# Antibody substitutions against a DUF951 domain-containing protein

The target is a DUF951 domain-containing protein: MDVQVGDILLMKKPHPCGERQFSVGRVGMDFRIRCTGCGREVMIPRAKVERNIKKIFRNGEEVEKNPPKPSQDSSI

The starting Fv, numbered sequentially along each chain, is: VH: QVQLVQSGAEVKKPGASVKVSCKASGYTFTDWYINWVRQAPGQGLEWMGDIDAADVIPQYDKKFQGRVTMTRDTSISTAYMELSRLRSDDTAVYYCARSAFIDDEKFGMDVWGQGTTVTVSS VL: DIQMTQSPSFLSASVGDRVTITCRASQGISYSLAWYQQKPEKAPKRLIYAASNLSSGVPSRFSGSGSGTEFTLTISSLQPEDFATYYCQQEYGNYLTFGQGTKLEIK

Computed backbone of the complex, before any changes:
């Protein structure tokens, strides 16, 4: 799944504060994500985050979660 | 008030299938995962898989892939687990239990159903 | 697969004793571990979540500690109602696994 630093993730399940949107601070085998509602930051395995992603927003626009294999890097 | 209530005991013959239901109440069903865990007589707990109640896509432990189907009906807040091609070693108590995604107060399975005994005998 | 190994498998103790149960993970799981108590013919009950947090309604004599690969459940003063089997369970990945269990009996 094509998740990049700076993305906003709309999650299938809410953070306890009720917010479903999280900003991405780090990508890799673990993600660092921050709840946009309360600011709590968590380190969580990539697979667990990716399972819970409903939509990805980049620069204010929805992007495809699993894009076709690009021959060029179209992200930051 | 959060509660998971399971369907009643089942007696099956080898080669048959069983479908266990798990009805949720007292919370927003689609905000949680439903896990299925079984326990053979005198044995430990064995995780079978889970389903995101907001979605139709389950995940299964490799031991059960090809034989288990996990579904849900959000209109009645009910999860289902179906196990096919039953064998005598599938005799167990089958539990449903809910879990959260990101909630350091709700890690693990905080609410469990009462269990459903499935007996598979020739 | 993340394997969870409990020790001891069986423990005999007296009321008032301090008991300790250990759980080891085959790889680092950070704090993603829960402890459960199961009495005969009953569903498991969560005691501890996120390695060290006490679930609501659980007596303060129960405590959990650890992170990474080694975790401990402690009962500071054993009570008659604490006879049960105890399980650890990891939730670090999407595939959950339980320890094999520790059966606690009164002498």
């Amino acid at each position: 799944m094509d998740v990049q630093v700076g993305d906003i993730l709309l999650m299938k399940k809410p953070h306890p504060c009720g917010e479903r949107q999280f900003s991405v601070g780090r990508v890799g085998m673990d993600f660092r994500i921050r709840c946009t509602g309360c600011g709590r930051e968590v380190m969580i395995p990539r697979a667990k985050v990716e399972r819970n992603i409903k939509k990805i927003f980049r620069n204010g626009e929805e992007v495809e979660k699993n894009p076709p294999k690009p021959s060029q890097d179209s992200s930051i | 008030q959060v509660q998971l209530v399971q369907s009643g005991a089942e007696v099956k013959k080898p080669g048959a299938s069983v479908k266990v239901s798990c009805k949720a109440s007292g919370y927003t069903f689609t905000d949680w995962y439903i896990n299925w865990v079984r326990q053979a007589p005198g044995q430990g707990l064995e995780w079978m898989g889970d389903i995101d109640a907001a979605d139709v896509i389950p995940q299964y432990d490799k031991k059960f892939q090809g034989r288990v189907t996990m579904t849900r009906d959000t209109s009645i807040s009910t999860a289902y687990m179906e196990l096919s091609r039953l064998r005598s070693d599938d005799t167990a108590v089958y539990y449903c239990a809910r879990s959260a995604f990101i909630d350091d107060e709700k890690f693990g399975m905080d609410v469990w159903g009462q269990g459903t005994t499935v007996t598979v005998s020739s | 697969d993340i394997q969870m190994t409990q020790s001891p498998s069986f423990l005999s103790a007296s009321v008032g004793d301090r008991v300790t149960i250990t759980c080891r993970a085959s790889q680092g799981i950070s704090y993603s571990l829960a402890w459960y108590q199961q009495k005969p013919e009953k569903a498991p009950k969560r005691l501890i979540y996120a390695a060290s947090n006490l679930s609501s309604g659980v007596p303060s004599r129960f405590s959990g500690s650890g992170s990474g690969t080694e975790f401990t459940l402690t009962i500071s003063s054993l009570q008659p109602e604490d006879f049960a089997t105890y399980y650890c369970q990891q939730e670090y990945g999407n595939y959950l696994t339980f320890g094999q269990g520790t059966k606690l009996e009164i002498k």

Every structure and binding outcome here is a prediction from a modeled interface, not a measurement.

## The heavy-chain loops and CDR-L3

The model suggests that heavy-chain A54W + Q59E with light-chain Y92H + N94W leaves affinity lower than at the start. Originally, heavy-chain Q59 and light-chain N94 lie against target R51, while light-chain Y92 hydrogen-bonds to target D30. The mutant has no reliable pose to show which substitution hurts.

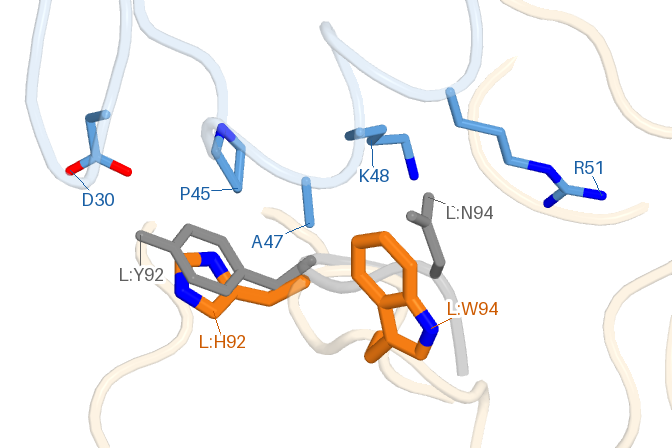
Light-chain N94W + Y92H are overlaid on the earlier pose near target D30, P45, A47 and R51, with old side chains gray, new ones orange and target residues blue. These views use one predicted model apiece and draw its polar contacts as dashes; the description keeps to bonds found in a majority of the models.

In the computational screen, heavy-chain Y33R + D55E + F101L + I102L is predicted to weaken binding. Its placement is uncertain, but heavy-chain Y33 normally rests against target K13 and R51, which would plausibly repel an arginine.

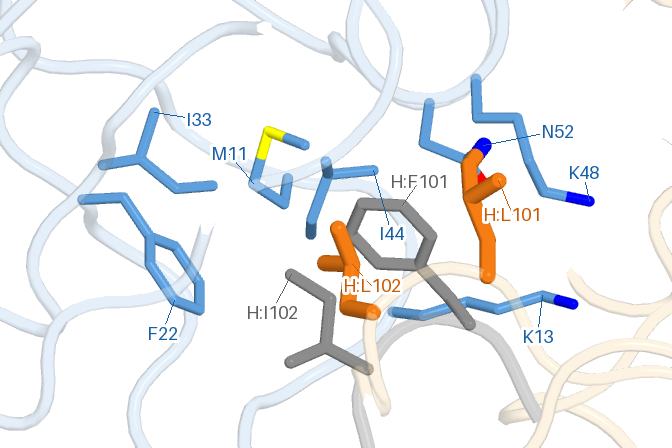
Heavy-chain F101L + I102L are shown with target M11, F22, I44 and K48.

Under heavy-chain W32D + Y33E + A54Y + I102V, the interface is expected to weaken. No dependable pose emerges. Acids might seem suited to nearby target K13, but this mutant also removes a packing tyrosine and shortens the isoleucine touching target F22 and I44.

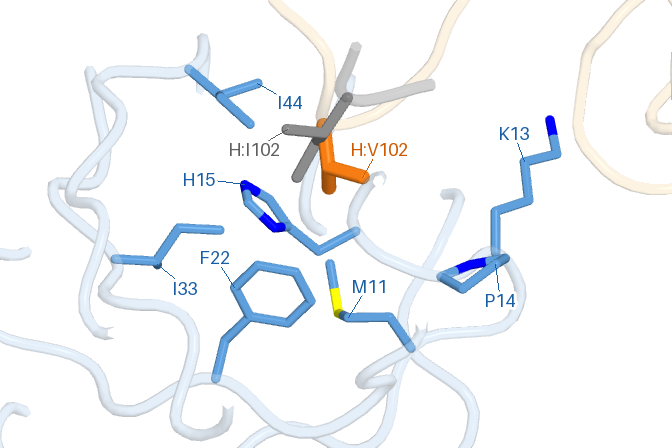
Heavy-chain I102V is shown near target M11, H15, F22 and I44.

Modeled affinity also falls with heavy-chain D31E + D55F. The original aspartates form salt bridges with target R20 and K12, respectively. The new geometry is unresolved, though phenylalanine cannot replace a charge pair. The start remains the best design so far.

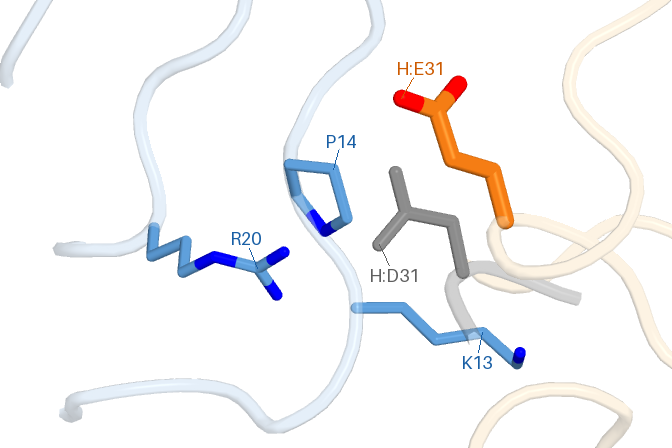
Heavy-chain D31E appears beside target K13, P14 and R20.

Heavy-chain A54D + A100Q is predicted to strengthen binding and becomes the best design so far. The glutamine lies against target K13, where alanine had no steady contact. The aspartate only grazes that lysine, though its charge may help. Nearby, heavy-chain I102 gains target M11, while light-chain Y92 loses its hydrogen bond to target D30. Neither substitution can take sole credit.

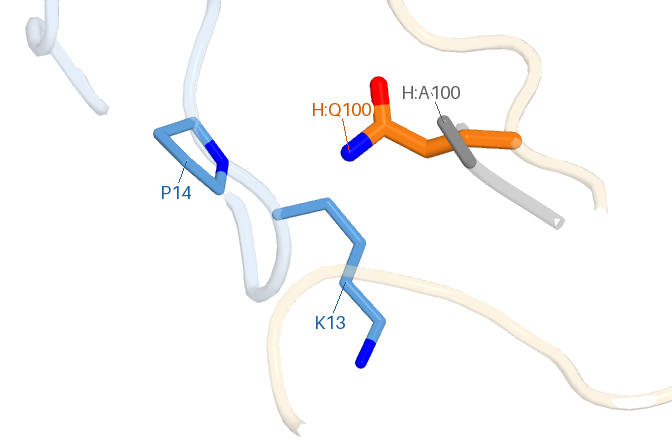
Heavy-chain A100Q is shown with target K13 and P14.

## Around target K13, K48 and R51

With heavy-chain D31E + D52I + F101M and light-chain S30G, the computed interface becomes much weaker. The mutant cannot be placed reliably. Isoleucine removes the charge that pairs heavy-chain D52 with target K13, and glycine removes the hydroxyl of light-chain S30, a hydrogen-bond partner of target D30. Either could contribute.

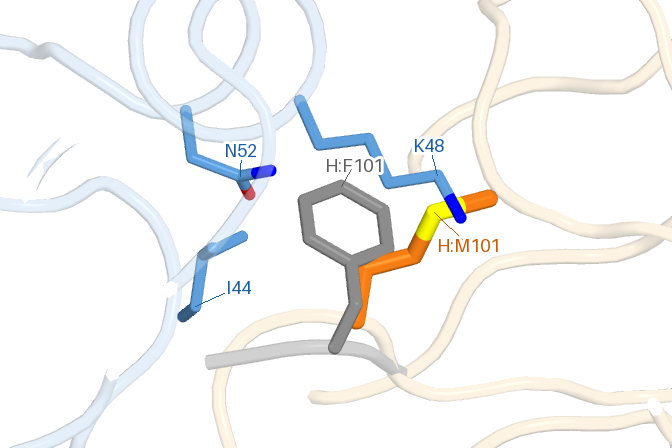
Heavy-chain F101M is drawn near target I44, K48 and N52.

The model suggests that heavy-chain F107R + light-chain N94R leaves affinity about where it was, so neither is kept. The heavy-chain arginine gains a hydrogen bond to the target M43 backbone. The light-chain arginine loses asparagine's bond to the target A47 backbone and its packing against A47 and R51. Gain and loss may cancel.

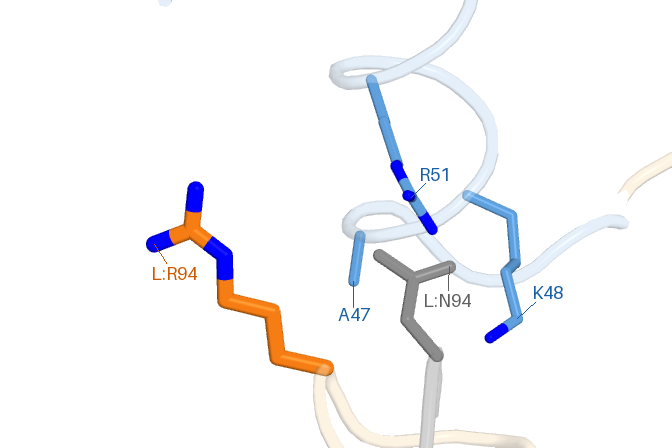
Light-chain N94R appears with target A47, K48 and R51.

Heavy-chain Y33Q + F101E with light-chain G93Q + N94Q is predicted to weaken binding. The original residues collectively contact target K13, A47, K48, R51 and N52. Flexible polar side chains may cover that surface less well than the two rings, but there is no trustworthy pose to check.

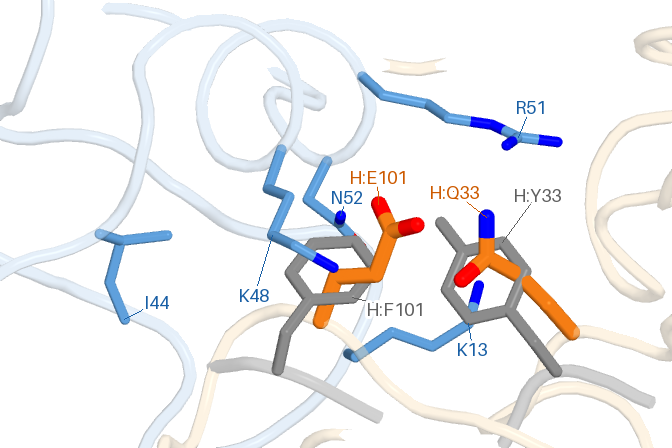
Heavy-chain F101E + Y33Q are shown near target K13, K48, R51 and N52.

Under heavy-chain D50K + light-chain Y92F, the interface is expected to become far weaker. The arrangement is uncertain, but charge reversal is a likely cause, since heavy-chain D50 pairs with target R51. The light-chain substitution also removes the hydroxyl from a tyrosine that hydrogen-bonds to the target M29 backbone.

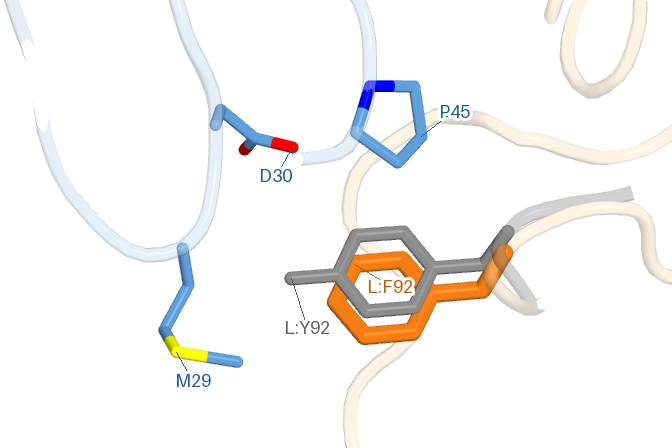
Light-chain Y92F is overlaid on the earlier pose beside target M29, D30 and P45.

## CDR-H3 and its neighbors

Modeled affinity is essentially unchanged by heavy-chain Q100N + F101I. The shorter asparagine only brushes target K13, while isoleucine takes over phenylalanine's packing against target K48 and N52. Those contacts apparently need no aromatic ring.

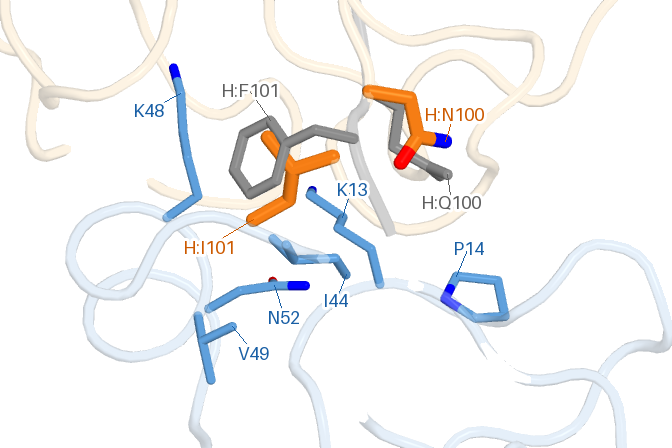
Heavy-chain F101I + Q100N appear with target K13, P14, K48 and N52.

Heavy-chain W32Y + F101G is also predicted to leave binding about the same. Tyrosine, like tryptophan, hardly reaches target K13, and glycine makes no steady contact. Neighbors may compensate: heavy-chain Q100 hydrogen-bonds to the target P14 backbone, and heavy-chain I102 and F107 pick up target N52 and I44, respectively.

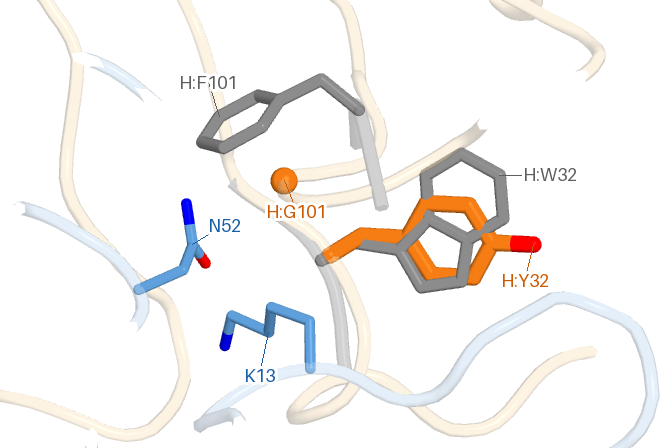
Heavy-chain F101G + W32Y are shown near target K13 and N52, with the old binder overlaid on the new pose.

Under heavy-chain W32F + F101P, the computed interface is neither clearly stronger nor weaker. The new phenylalanine stays peripheral, while proline rests against target K13, K48 and N52. Heavy-chain Q100 and I102 again gain contacts, but heavy-chain Y33 and light-chain N94 lose hydrogen bonds. None of these three neutral mutants is carried forward.

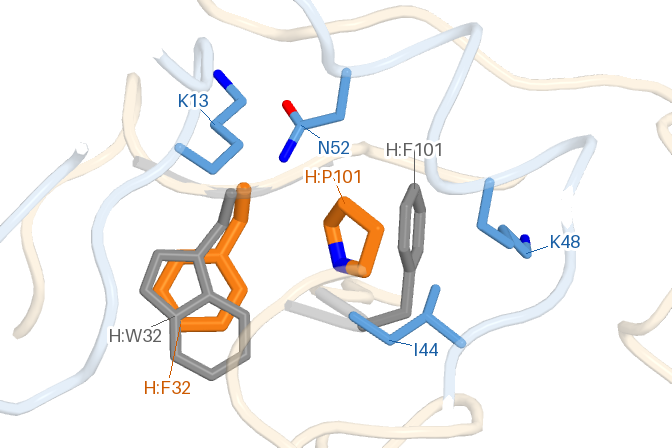
Heavy-chain F101P + W32F are drawn with target K13, I44, K48 and N52.

The model suggests that heavy-chain D50F + I102Y leaves affinity far lower. It yields no convincing pose. Target R51 again loses an acidic partner, and tyrosine may be too bulky for the space isoleucine fills against target M11 and F22.

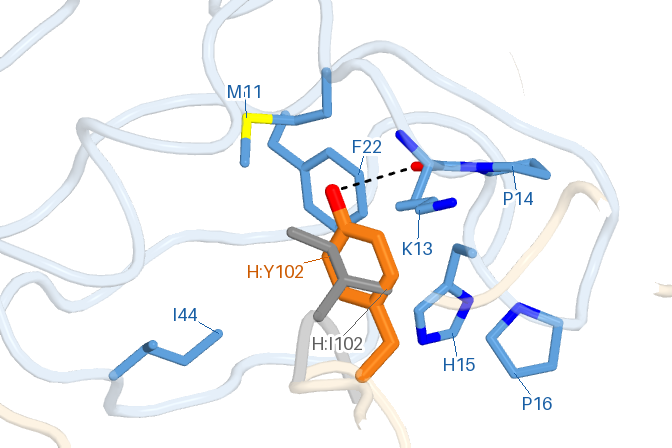
Heavy-chain I102Y is shown among target M11, H15, F22 and I44.

## CDR-H2 and the surrounding loops

Heavy-chain T30L + D52E + D104L with light-chain E91P is predicted to weaken binding sharply. Leucine cannot keep the salt bridge from heavy-chain D104 to target R40, glutamate lengthens the acid paired with target K13, and proline could distort the light-chain loop beside target K48. Without a settled pose, these remain inferences.

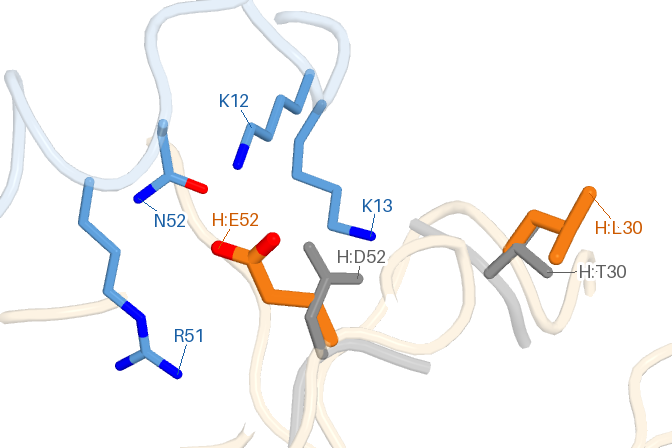
Heavy-chain D52E + T30L appear near target K12, K13, R51 and N52.

Under heavy-chain V56G + light-chain G93T, the interface is expected to strengthen, making this the best design so far. The contacts do not explain why. Heavy-chain position 56 has no lasting target contact before or after, and the threonine keeps glycine's backbone hydrogen bond to target K48.

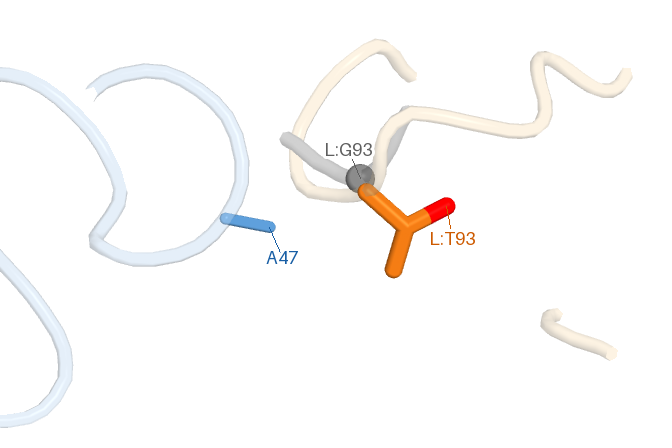
Light-chain G93T is shown beside target A47.

Modeled affinity drops steeply with heavy-chain W32Q + F101K. Position 32 still only grazes the target. The phenylalanine now being replaced contacts target M11, I44, K48 and N52, whereas lysine rests only against target K13. Light-chain T93 also loses its bond to target K48. Since glycine is tolerated at heavy-chain 101, added positive charge seems a likelier problem than the missing ring, though W32Q may contribute.

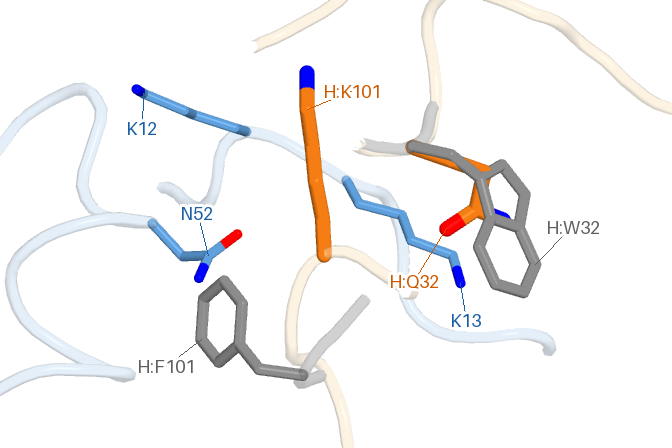
Heavy-chain F101K + W32Q are shown near target K12, K13 and N52, with the old binder overlaid on the new pose.

Heavy-chain I57D + P58T + F101G + D103S is predicted to strengthen binding and is kept. The new aspartate forms a salt bridge with target R51, which isoleucine hardly reached and the threonine only brushes. Glycine gives up most of the ring's contacts, while heavy-chain I102 and F107 gain target N52 and I44. Serine stays against target P16 but loses a salt bridge to target R40. The new charge pair is a plausible source of the gain, although no mutant isolates it.

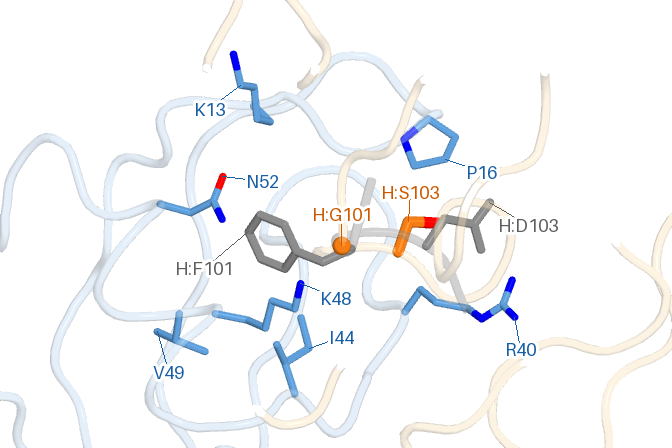
Heavy-chain F101G + D103S appear with target P16, R40, I44, K48 and N52.

## The whole interface

The best design overall carries heavy-chain A54D + V56G + I57D + P58T + A100Q + F101G + D103S and light-chain G93T. Its predicted binding is far better than that of the start, with moderate confidence in the modeled interface.

Its sequence is: VH: QVQLVQSGAEVKKPGASVKVSCKASGYTFTDWYINWVRQAPGQGLEWMGDIDADDGDTQYDKKFQGRVTMTRDTSISTAYMELSRLRSDDTAVYYCARSQGISDEKFGMDVWGQGTTVTVSS VL: DIQMTQSPSFLSASVGDRVTITCRASQGISYSLAWYQQKPEKAPKRLIYAASNLSSGVPSRFSGSGSGTEFTLTISSLQPEDFATYYCQQEYTNYLTFGQGTKLEIK

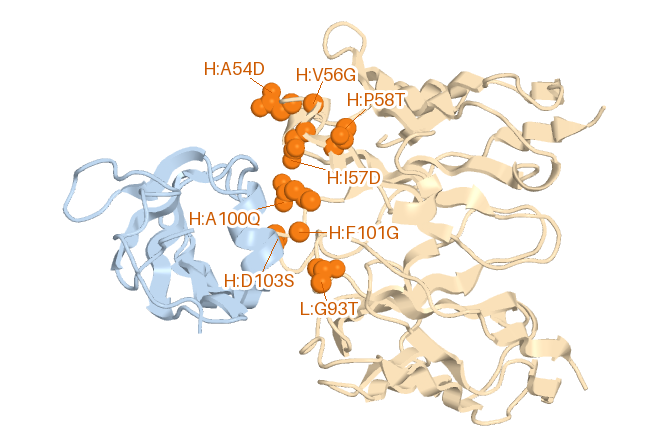
The whole complex shows the target in pale blue, the binder in pale orange and side chains that differ from the start as orange spheres.

The predictions favor an acidic binder for this basic surface. Heavy-chain D31 pairs with target R20, D52 with target K13, D55 with target K12, D104 with target R40, and both D50 and D57 with target R51. Light-chain E91 pairs with target K48.

They also favor hydrophobic packing among those charges: heavy-chain I102 against target M11, F22 and I44, supported by the rings of heavy-chain Y33 and F107 and light-chain Y92. Amides at heavy-chain Q100 and light-chain N94 suit the target backbone at P14 and A47, and heavy-chain 101 can be small or nonpolar.

The changes to avoid, judging from mutants that each carry several substitutions, all lie in the heavy chain: positive charge at 33, 50 or 101, hydrophobic replacements for the acids at 50, 52, 55 or 104, and a bulky ring at 102.